Reading mutations in a minibinder against CheX

The target is chemotaxis protein CheX from Tranquillimonas rosea: MPDALLLSDRLDHAATAALHADLLARRGTALEVDGRKVTFLGTLAAQLLVSAKKTWAQDGLAFHITPSEDMAAQVDGLGLGEELLDGEAPR

The starting binder, our first reference, is: MKKTDLEIIEELLKASKPFEEFAEREGKPQSKEEKEKVEKSSEKLLEILDKYEAQEDFKPYKKIIKKLKKIVKENQ

Structure prediction before any mutation:
Amino acid sequence: MPDALLLSDRLDHAATAALHADLLARRGTALEVDGRKVTFLGTLAAQLLVSAKKTWAQDGLAFHITPSEDMAAQVDGLGLGEELLDGEAPR
Amino acid sequence: MKKTDLEIIEELLKASKPFEEFAEREGKPQSKEEKEKVEKSSEKLLEILDKYEAQEDFKPYKKIIKKLKKIVKENQ
């Protein structure tokens, strides 16, 4: 099984709390986040993923999200597409 | 003194737990008691977000925090 972290299809408040624990458990290793099943991205979940990406960058480790079409659209609607999905830090 | 981004989210998750009870129902609270709980949770969340927005370590996150505040207000 790959070491990818699979996101729930609905990232509501409860799913965000579970995701937080999963991210903490995987801190210190490069991480692939599989968001291909996501149909709903709560704003708190989006903030959590941005915070995790910045934390991994501070650790000097890779952090990559593979979004679904729905997730990518919701991330872009929040103005976070380049920061969260691009893999490059804005300058 | 300084908190990591993941520690900051933990505080937001703790504060949002009462709000979570109603979000799981895919909507807004419908009873007077439920509306009061959401209103209290929203007030606490806004207070925490204001505190973090004021911190210098949160400058890069101000846009995201502003969006979170908008969502909280829209669910009151």

Nothing here is measured; every structure and outcome is a computed prediction.

Does the binder mutation pair p.Leu6Gln + p.Glu10Met increase predicted binding, decrease it or leave it unchanged?

Result: Predicted binding decreases. In the reference, binder Leu6 rests against target Leu24, Ala52 and Thr55, and binder Glu10 against target His20. The mutant cannot be placed reliably, perhaps because polar glutamine suits that largely nonpolar patch poorly.

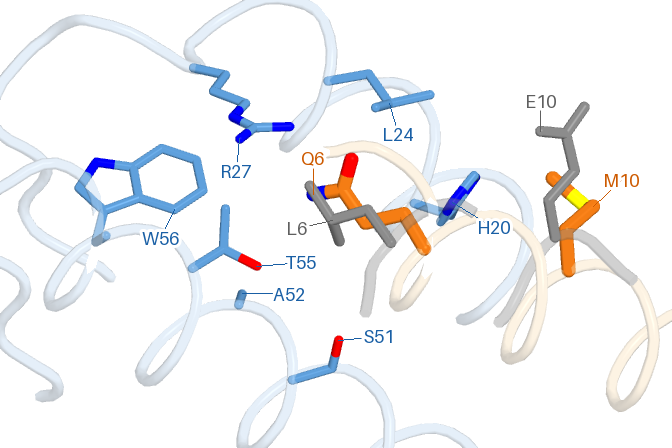
Binder p.Leu6Gln + p.Glu10Met, old side chains gray and new ones orange, near target His20, Leu24, Ala52 and Thr55 in blue. Here and below, any dashes link polar atoms that lie close in one sampled model; the text follows the consensus of the predictions, so the two can differ.

Is p.Glu26Ser predicted to undermine what the reference does well?

Result: Yes, it undermines predicted binding. Glu26 lies in a binder loop without lasting target contact, and the mutant's placement is uncertain, so the contacts offer no explanation.

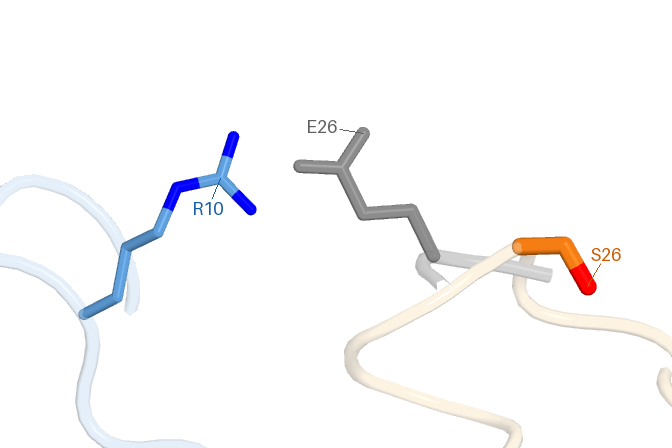
Binder p.Glu26Ser, overlaid on the earlier pose, near target Arg10.

Is the p.Pro60Asn mutant expected to bind more tightly than the reference?

Result: Yes, it is predicted to bind far more tightly, and becomes the reference. Pro60, in the binder's third helix, has no stable target contact, whereas asparagine meets target Leu80. The binder shifts, giving up some third-helix contacts while its Glu20 gains hydrogen bonds to the backbone of target Thr43 and Leu44. Removing proline's backbone constraint may allow this repositioning.

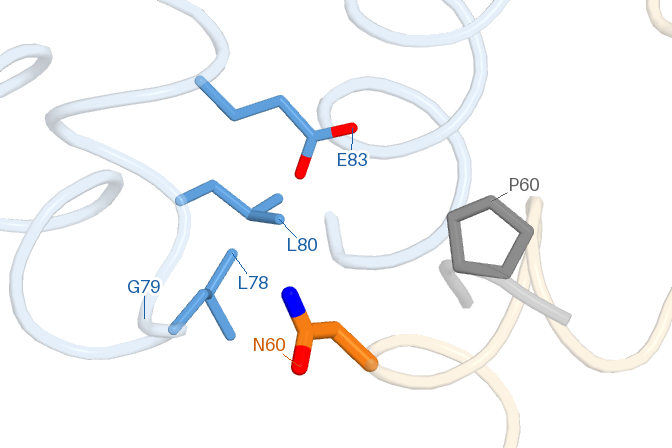
Binder p.Pro60Asn near target Leu78 and Leu80, with the old binder overlaid on the new pose.

How does p.Leu13Arg + p.Glu24Phe stack up against the reference?

Result: Far behind in predicted binding, with no dependable placement. Both sites are in the binder's first helix. Arginine puts charge where leucine nestles among target Thr16, Ala17, His20 and Leu44, and phenylalanine cannot keep glutamate's salt bridge to target Arg10. Either could contribute.

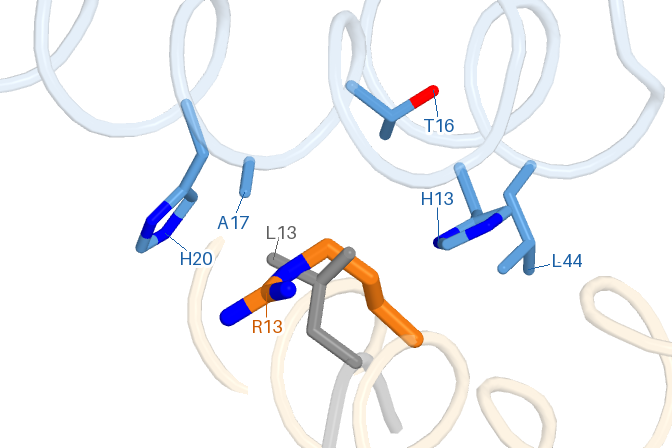
Binder p.Leu13Arg among target Thr16, Ala17, His20 and Leu44.

Before p.Leu13Gln + p.Glu20Leu goes on an order sheet, is it predicted to hurt binding?

Result: Yes, predicted binding suffers greatly. The binder shifts, and its Gln13 hydrogen-bonds to the backbone of target Thr16 but loses leucine's packing against target Ala17 and His20. Binder Leu20 gives up the hydrogen bonds to target Thr43 and Leu44. Each site seems to receive the chemistry the other needs.

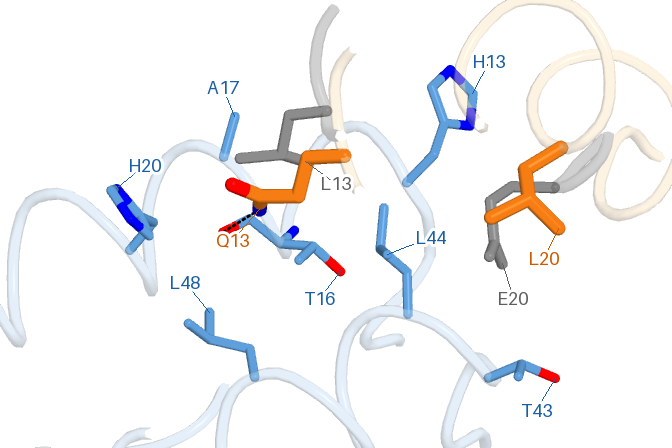
Binder p.Leu13Gln + p.Glu20Leu beside target Thr16, His20, Thr43 and Leu44.

Is predicted binding increased, decreased or unchanged by p.Leu6Ile + p.Lys17Arg?

Result: Essentially unchanged in the prediction, so the reference stays. Binder Ile6 occupies much the same patch as leucine, adding target Leu23 and Leu48, while binder Arg17 lies against target His13 as lysine does. Both swaps conserve chemistry, which probably explains the tolerance.

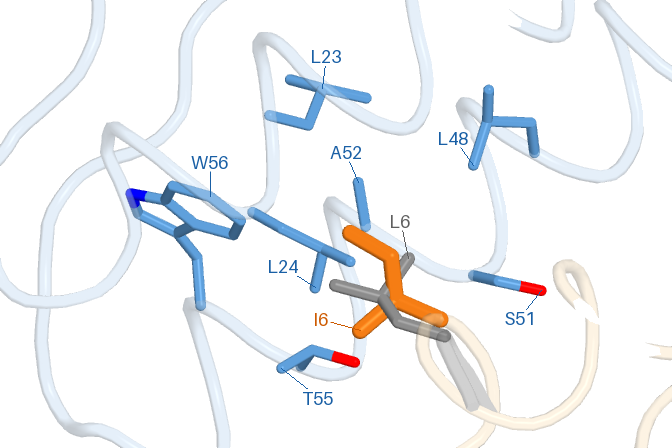
Binder p.Leu6Ile beside target Leu23, Leu24, Leu48 and Ala52.

Would p.Glu20Leu undermine the reference's modelled hold on the target?

Result: Yes, it weakens the modelled hold. Leucine still touches target His13 and Leu44, but its side chain cannot hydrogen-bond to the backbone of target Thr43 and Leu44. This single mutation suggests that glutamate's polar tip matters, although contacts elsewhere also rearrange.

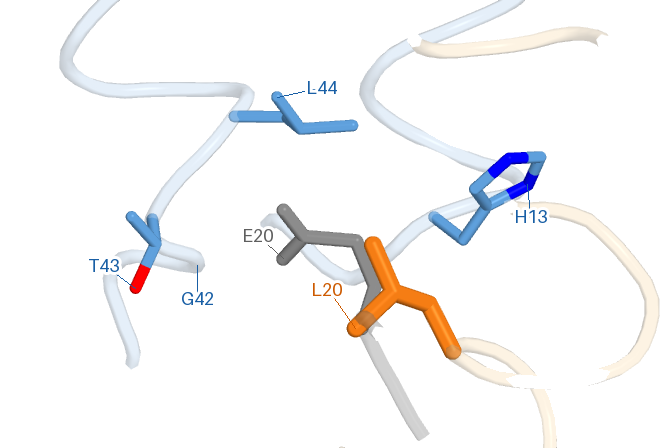
Binder p.Glu20Leu near target His13, Thr43 and Leu44.

Does p.Thr4Glu + p.Leu68Tyr give tighter computed binding than the reference?

Result: Yes, computed binding is tighter, and both mutations are kept. In a binder loop, Thr4 only grazes target Arg27, whereas the longer, negative Glu4 forms a salt bridge with it. Binder position 68 has no persistent target contact before or after. The charge pair is the likelier cause, but is not tested alone.

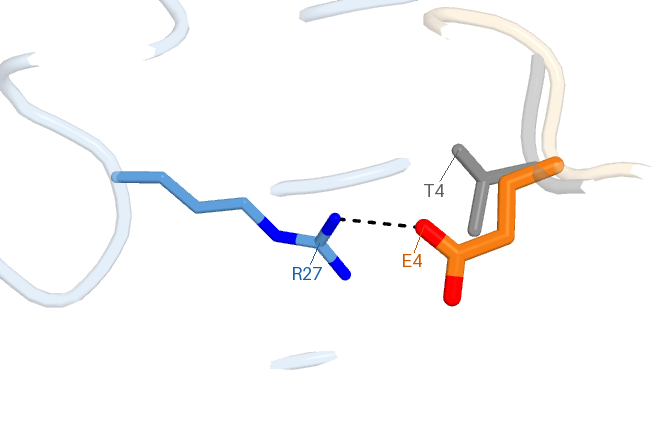
Binder p.Thr4Glu beside target Arg27.

Where does p.Glu24Ala + p.Ile64Gln + p.Val72Ala stand relative to the reference?

Result: Ahead in predicted binding, and all three carry forward. Binder Ala24 keeps contact with target Phe40, shedding both a salt bridge to target Arg10 and a like-charge encounter with target Asp12. Binder Gln64 still meets target Thr43 and Leu78, and binder position 72 stays out of the interface. Relief of repulsion may help, as may new contacts from binder Phe19 and Asn60, but their shares cannot be separated.

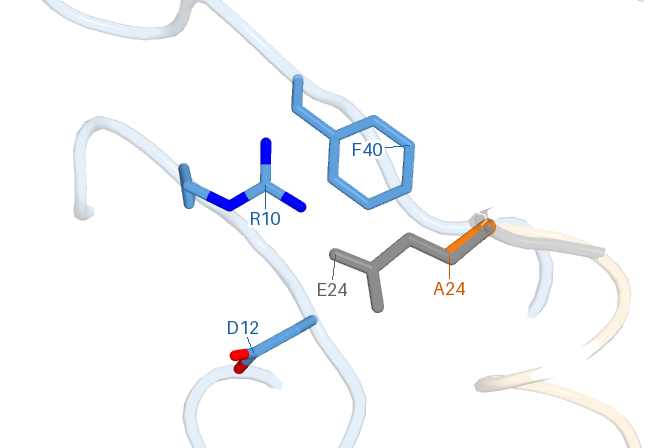
Binder p.Glu24Ala near target Arg10, Asp12 and Phe40.

If you ordered p.Glu10Val + p.Lys17Phe, should you expect binding to suffer?

Result: No, the pair is predicted to be about neutral, and is not kept. Binder Val10 only brushes target His20, where glutamate makes fuller contact, and binder Phe17 preserves the contact with target His13. Neither original charge appears essential.

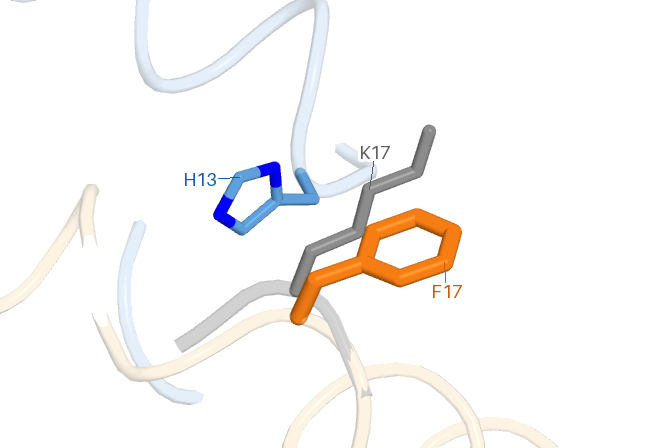
Binder p.Lys17Phe beside target His13.

Does p.Phe19Tyr + p.Asn60Trp raise computed binding, lower it or leave it unchanged?

Result: Computed binding is about unchanged, and the reference stands. Binder Tyr19 replaces packing against target Thr43 with a hydrogen bond. Binder Trp60 keeps asparagine's contacts and spreads onto target Thr43, Ala46 and Gln47. Some packing elsewhere is lost, possibly offsetting these gains.

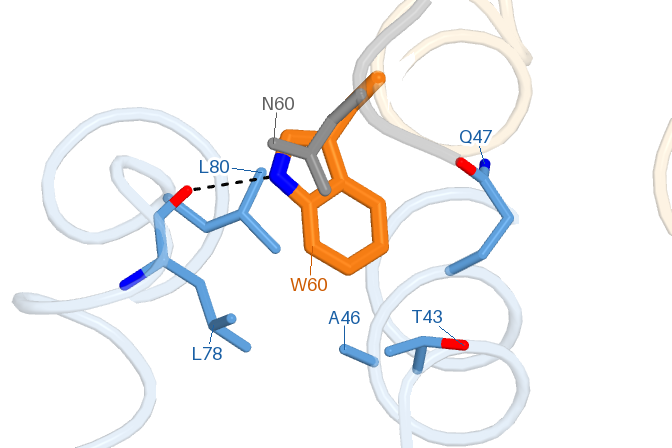
Binder p.Asn60Trp among target Thr43, Ala46, Gln47, Leu78 and Leu80.

Is p.Leu6Trp + p.Glu10Gln expected to undercut the reference's strengths?

Result: Yes, predicted binding weakens. Binder Trp6 reaches target Leu23 and Trp56 and hydrogen-bonds to target Thr55, but loses leucine's contact with target Leu24 and Ser51. Binder Gln10 still meets target His20. The large ring may fit less comfortably, though its effect is not isolated.

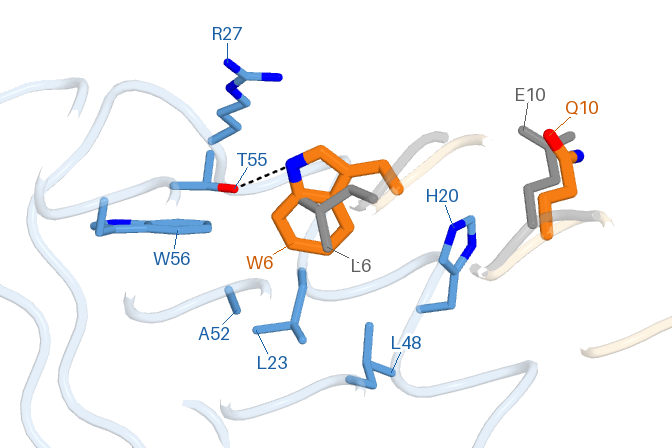
Binder p.Leu6Trp + p.Glu10Gln near target His20, Leu23, Thr55 and Trp56.

Is the p.Leu12Gln + p.Glu20Ile + p.Tyr61Arg mutant predicted to bind more tightly than the reference?

Result: No, predicted binding is much weaker, and no trustworthy pose emerges. In the reference, all three binder residues touch target Leu44. Adding polarity at binder positions 12 and 61 while removing Glu20's hydrogen bonds plausibly disrupts that whole region.

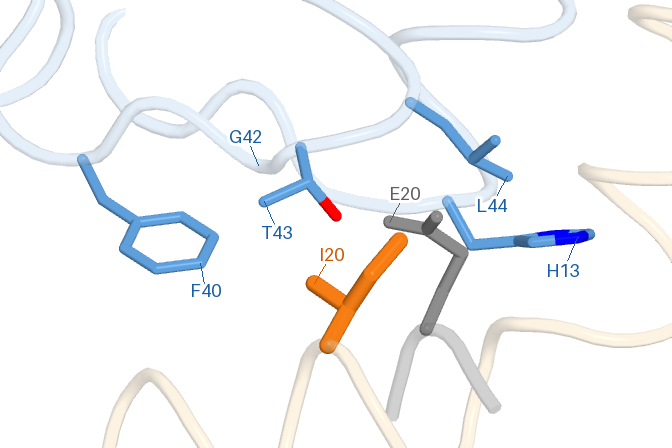
Binder p.Glu20Ile near target His13, Phe40, Thr43 and Leu44.

How does p.Phe19Met + p.Phe58Tyr compare with the reference?

Result: Far behind in modelled binding. Binder Met19 loses phenylalanine's contact with target Thr43, while binder Tyr58 stays against target Gln47 and adds a hydrogen bond to target Ser51. Binder Asn60 also loses its bond to the backbone of target Leu78. The missing ring or the cost of burying a hydroxyl could be responsible.

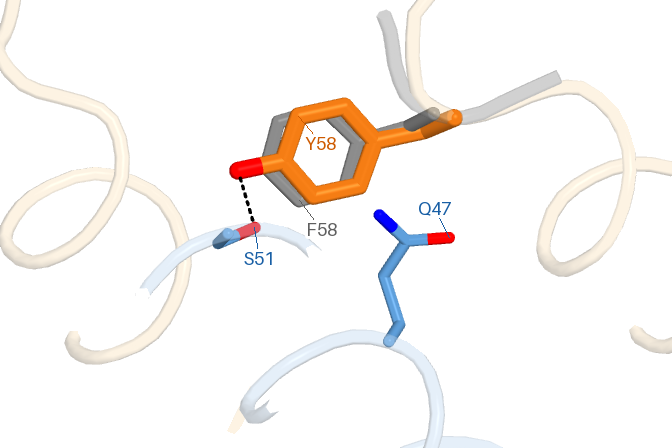
Binder p.Phe58Tyr beside target Gln47 and Ser51.

Before ordering p.Leu13Ala + p.Lys59Val, would you predict harm to binding?

Result: Yes, predicted binding suffers badly. Binder Ala13 merely skims target His13 and Leu44, leaving leucine's packing unreplaced, while binder position 59 has no regular target contact either way. The binder shifts and loses its salt bridge to target Arg27. Alanine is probably too small to anchor the helix.

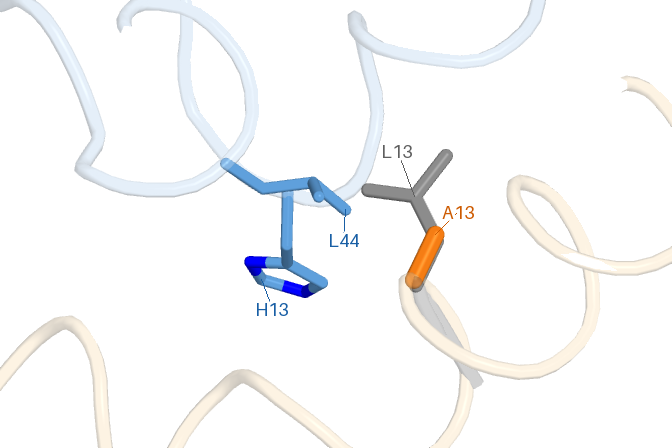
Binder p.Leu13Ala near target His13 and Leu44, with the old binder overlaid on the new pose.

With p.Asp57Asn, is modelled binding increased, decreased or unchanged?

Result: Modelled binding is roughly unchanged, and aspartate stays. Asp57, in the binder's third helix, forms a salt bridge with target Lys54, which neutral asparagine scarcely reaches. That bridge apparently contributes little.

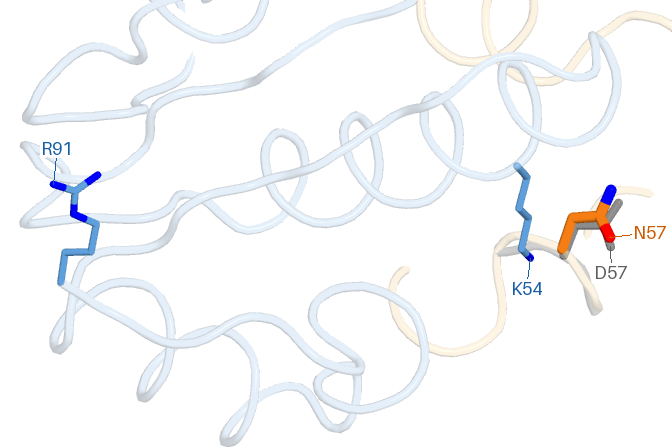
Binder p.Asp57Asn near target Lys54 and Arg91.

Is p.Ala15Val + p.Lys35Leu predicted to undermine what the reference achieves?

Result: No, it improves predicted binding and becomes the reference. These positions, in the binder's first and second helices, make no sustained target contact before or after. The contacts do not explain the gain; an effect on the binder's own packing is one possibility.

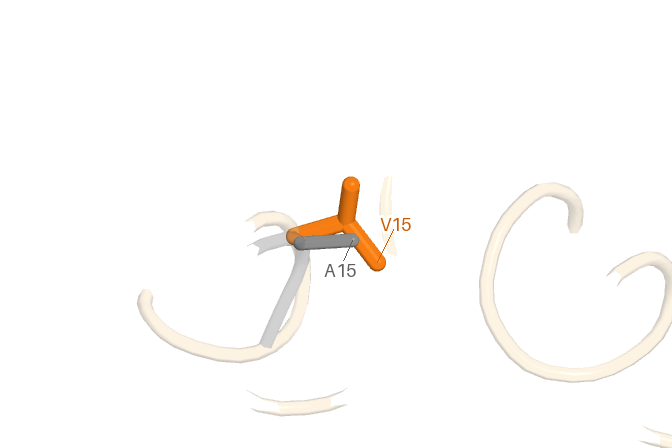
Binder p.Ala15Val, with no target residue close enough to draw.

Should p.Asn60Glu be expected to bind more tightly than the reference?

Result: No, predicted binding is essentially unchanged, and asparagine stays. Both side chains lean on target Leu80. With tryptophan also tolerated, the earlier gain here seems to come from removing proline.

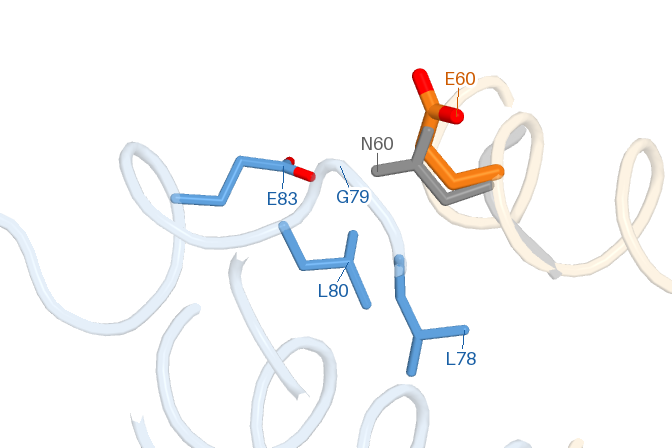
Binder p.Asn60Glu near target Leu78, Leu80 and Glu83.

The best design carries p.Thr4Glu + p.Ala15Val + p.Glu24Ala + p.Lys35Leu + p.Pro60Asn + p.Ile64Gln + p.Leu68Tyr + p.Val72Ala. It is predicted to bind far better than the start, with a confidently modelled interface.

Its sequence is: MKKEDLEIIEELLKVSKPFEEFAAREGKPQSKEELEKVEKSSEKLLEILDKYEAQEDFKNYKKQIKKYKKIAKENQ

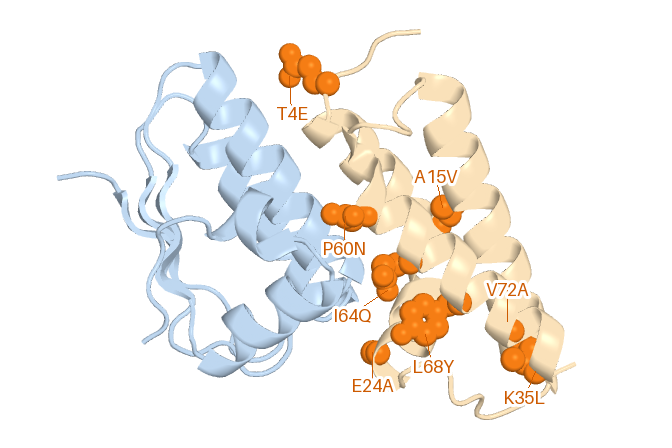
The whole final complex, with the target pale blue, the binder pale orange and side chains that differ from the start as orange spheres.

Against CheX, the predictions favor an interface carried by the binder's first and third helices. They favor leucine or isoleucine at binder position 6, facing target Leu24 and Ala52; leucine at 13, among target Ala17, His20 and Leu44; and glutamate at 20, hydrogen-bonding to the backbone of target Thr43 and Leu44. Binder Phe19, Phe58 and Tyr61 supply aromatic packing around target Thr43 and Gln47, while binder position 60 accepts varied replacements for proline. On evidence from combined mutations, they also favor an acidic residue at binder position 4, opposite target Arg27, and a small neutral one at 24, near target Asp12.

The predictions disfavor nonpolar replacements for binder Glu20 and, for unclear reasons, serine at 26. Mutants with a charged, polar or tiny residue at binder position 13, glutamine or tryptophan at 6, or methionine at 19 together with tyrosine at 58 also fall behind, although none of those mutations is tested alone.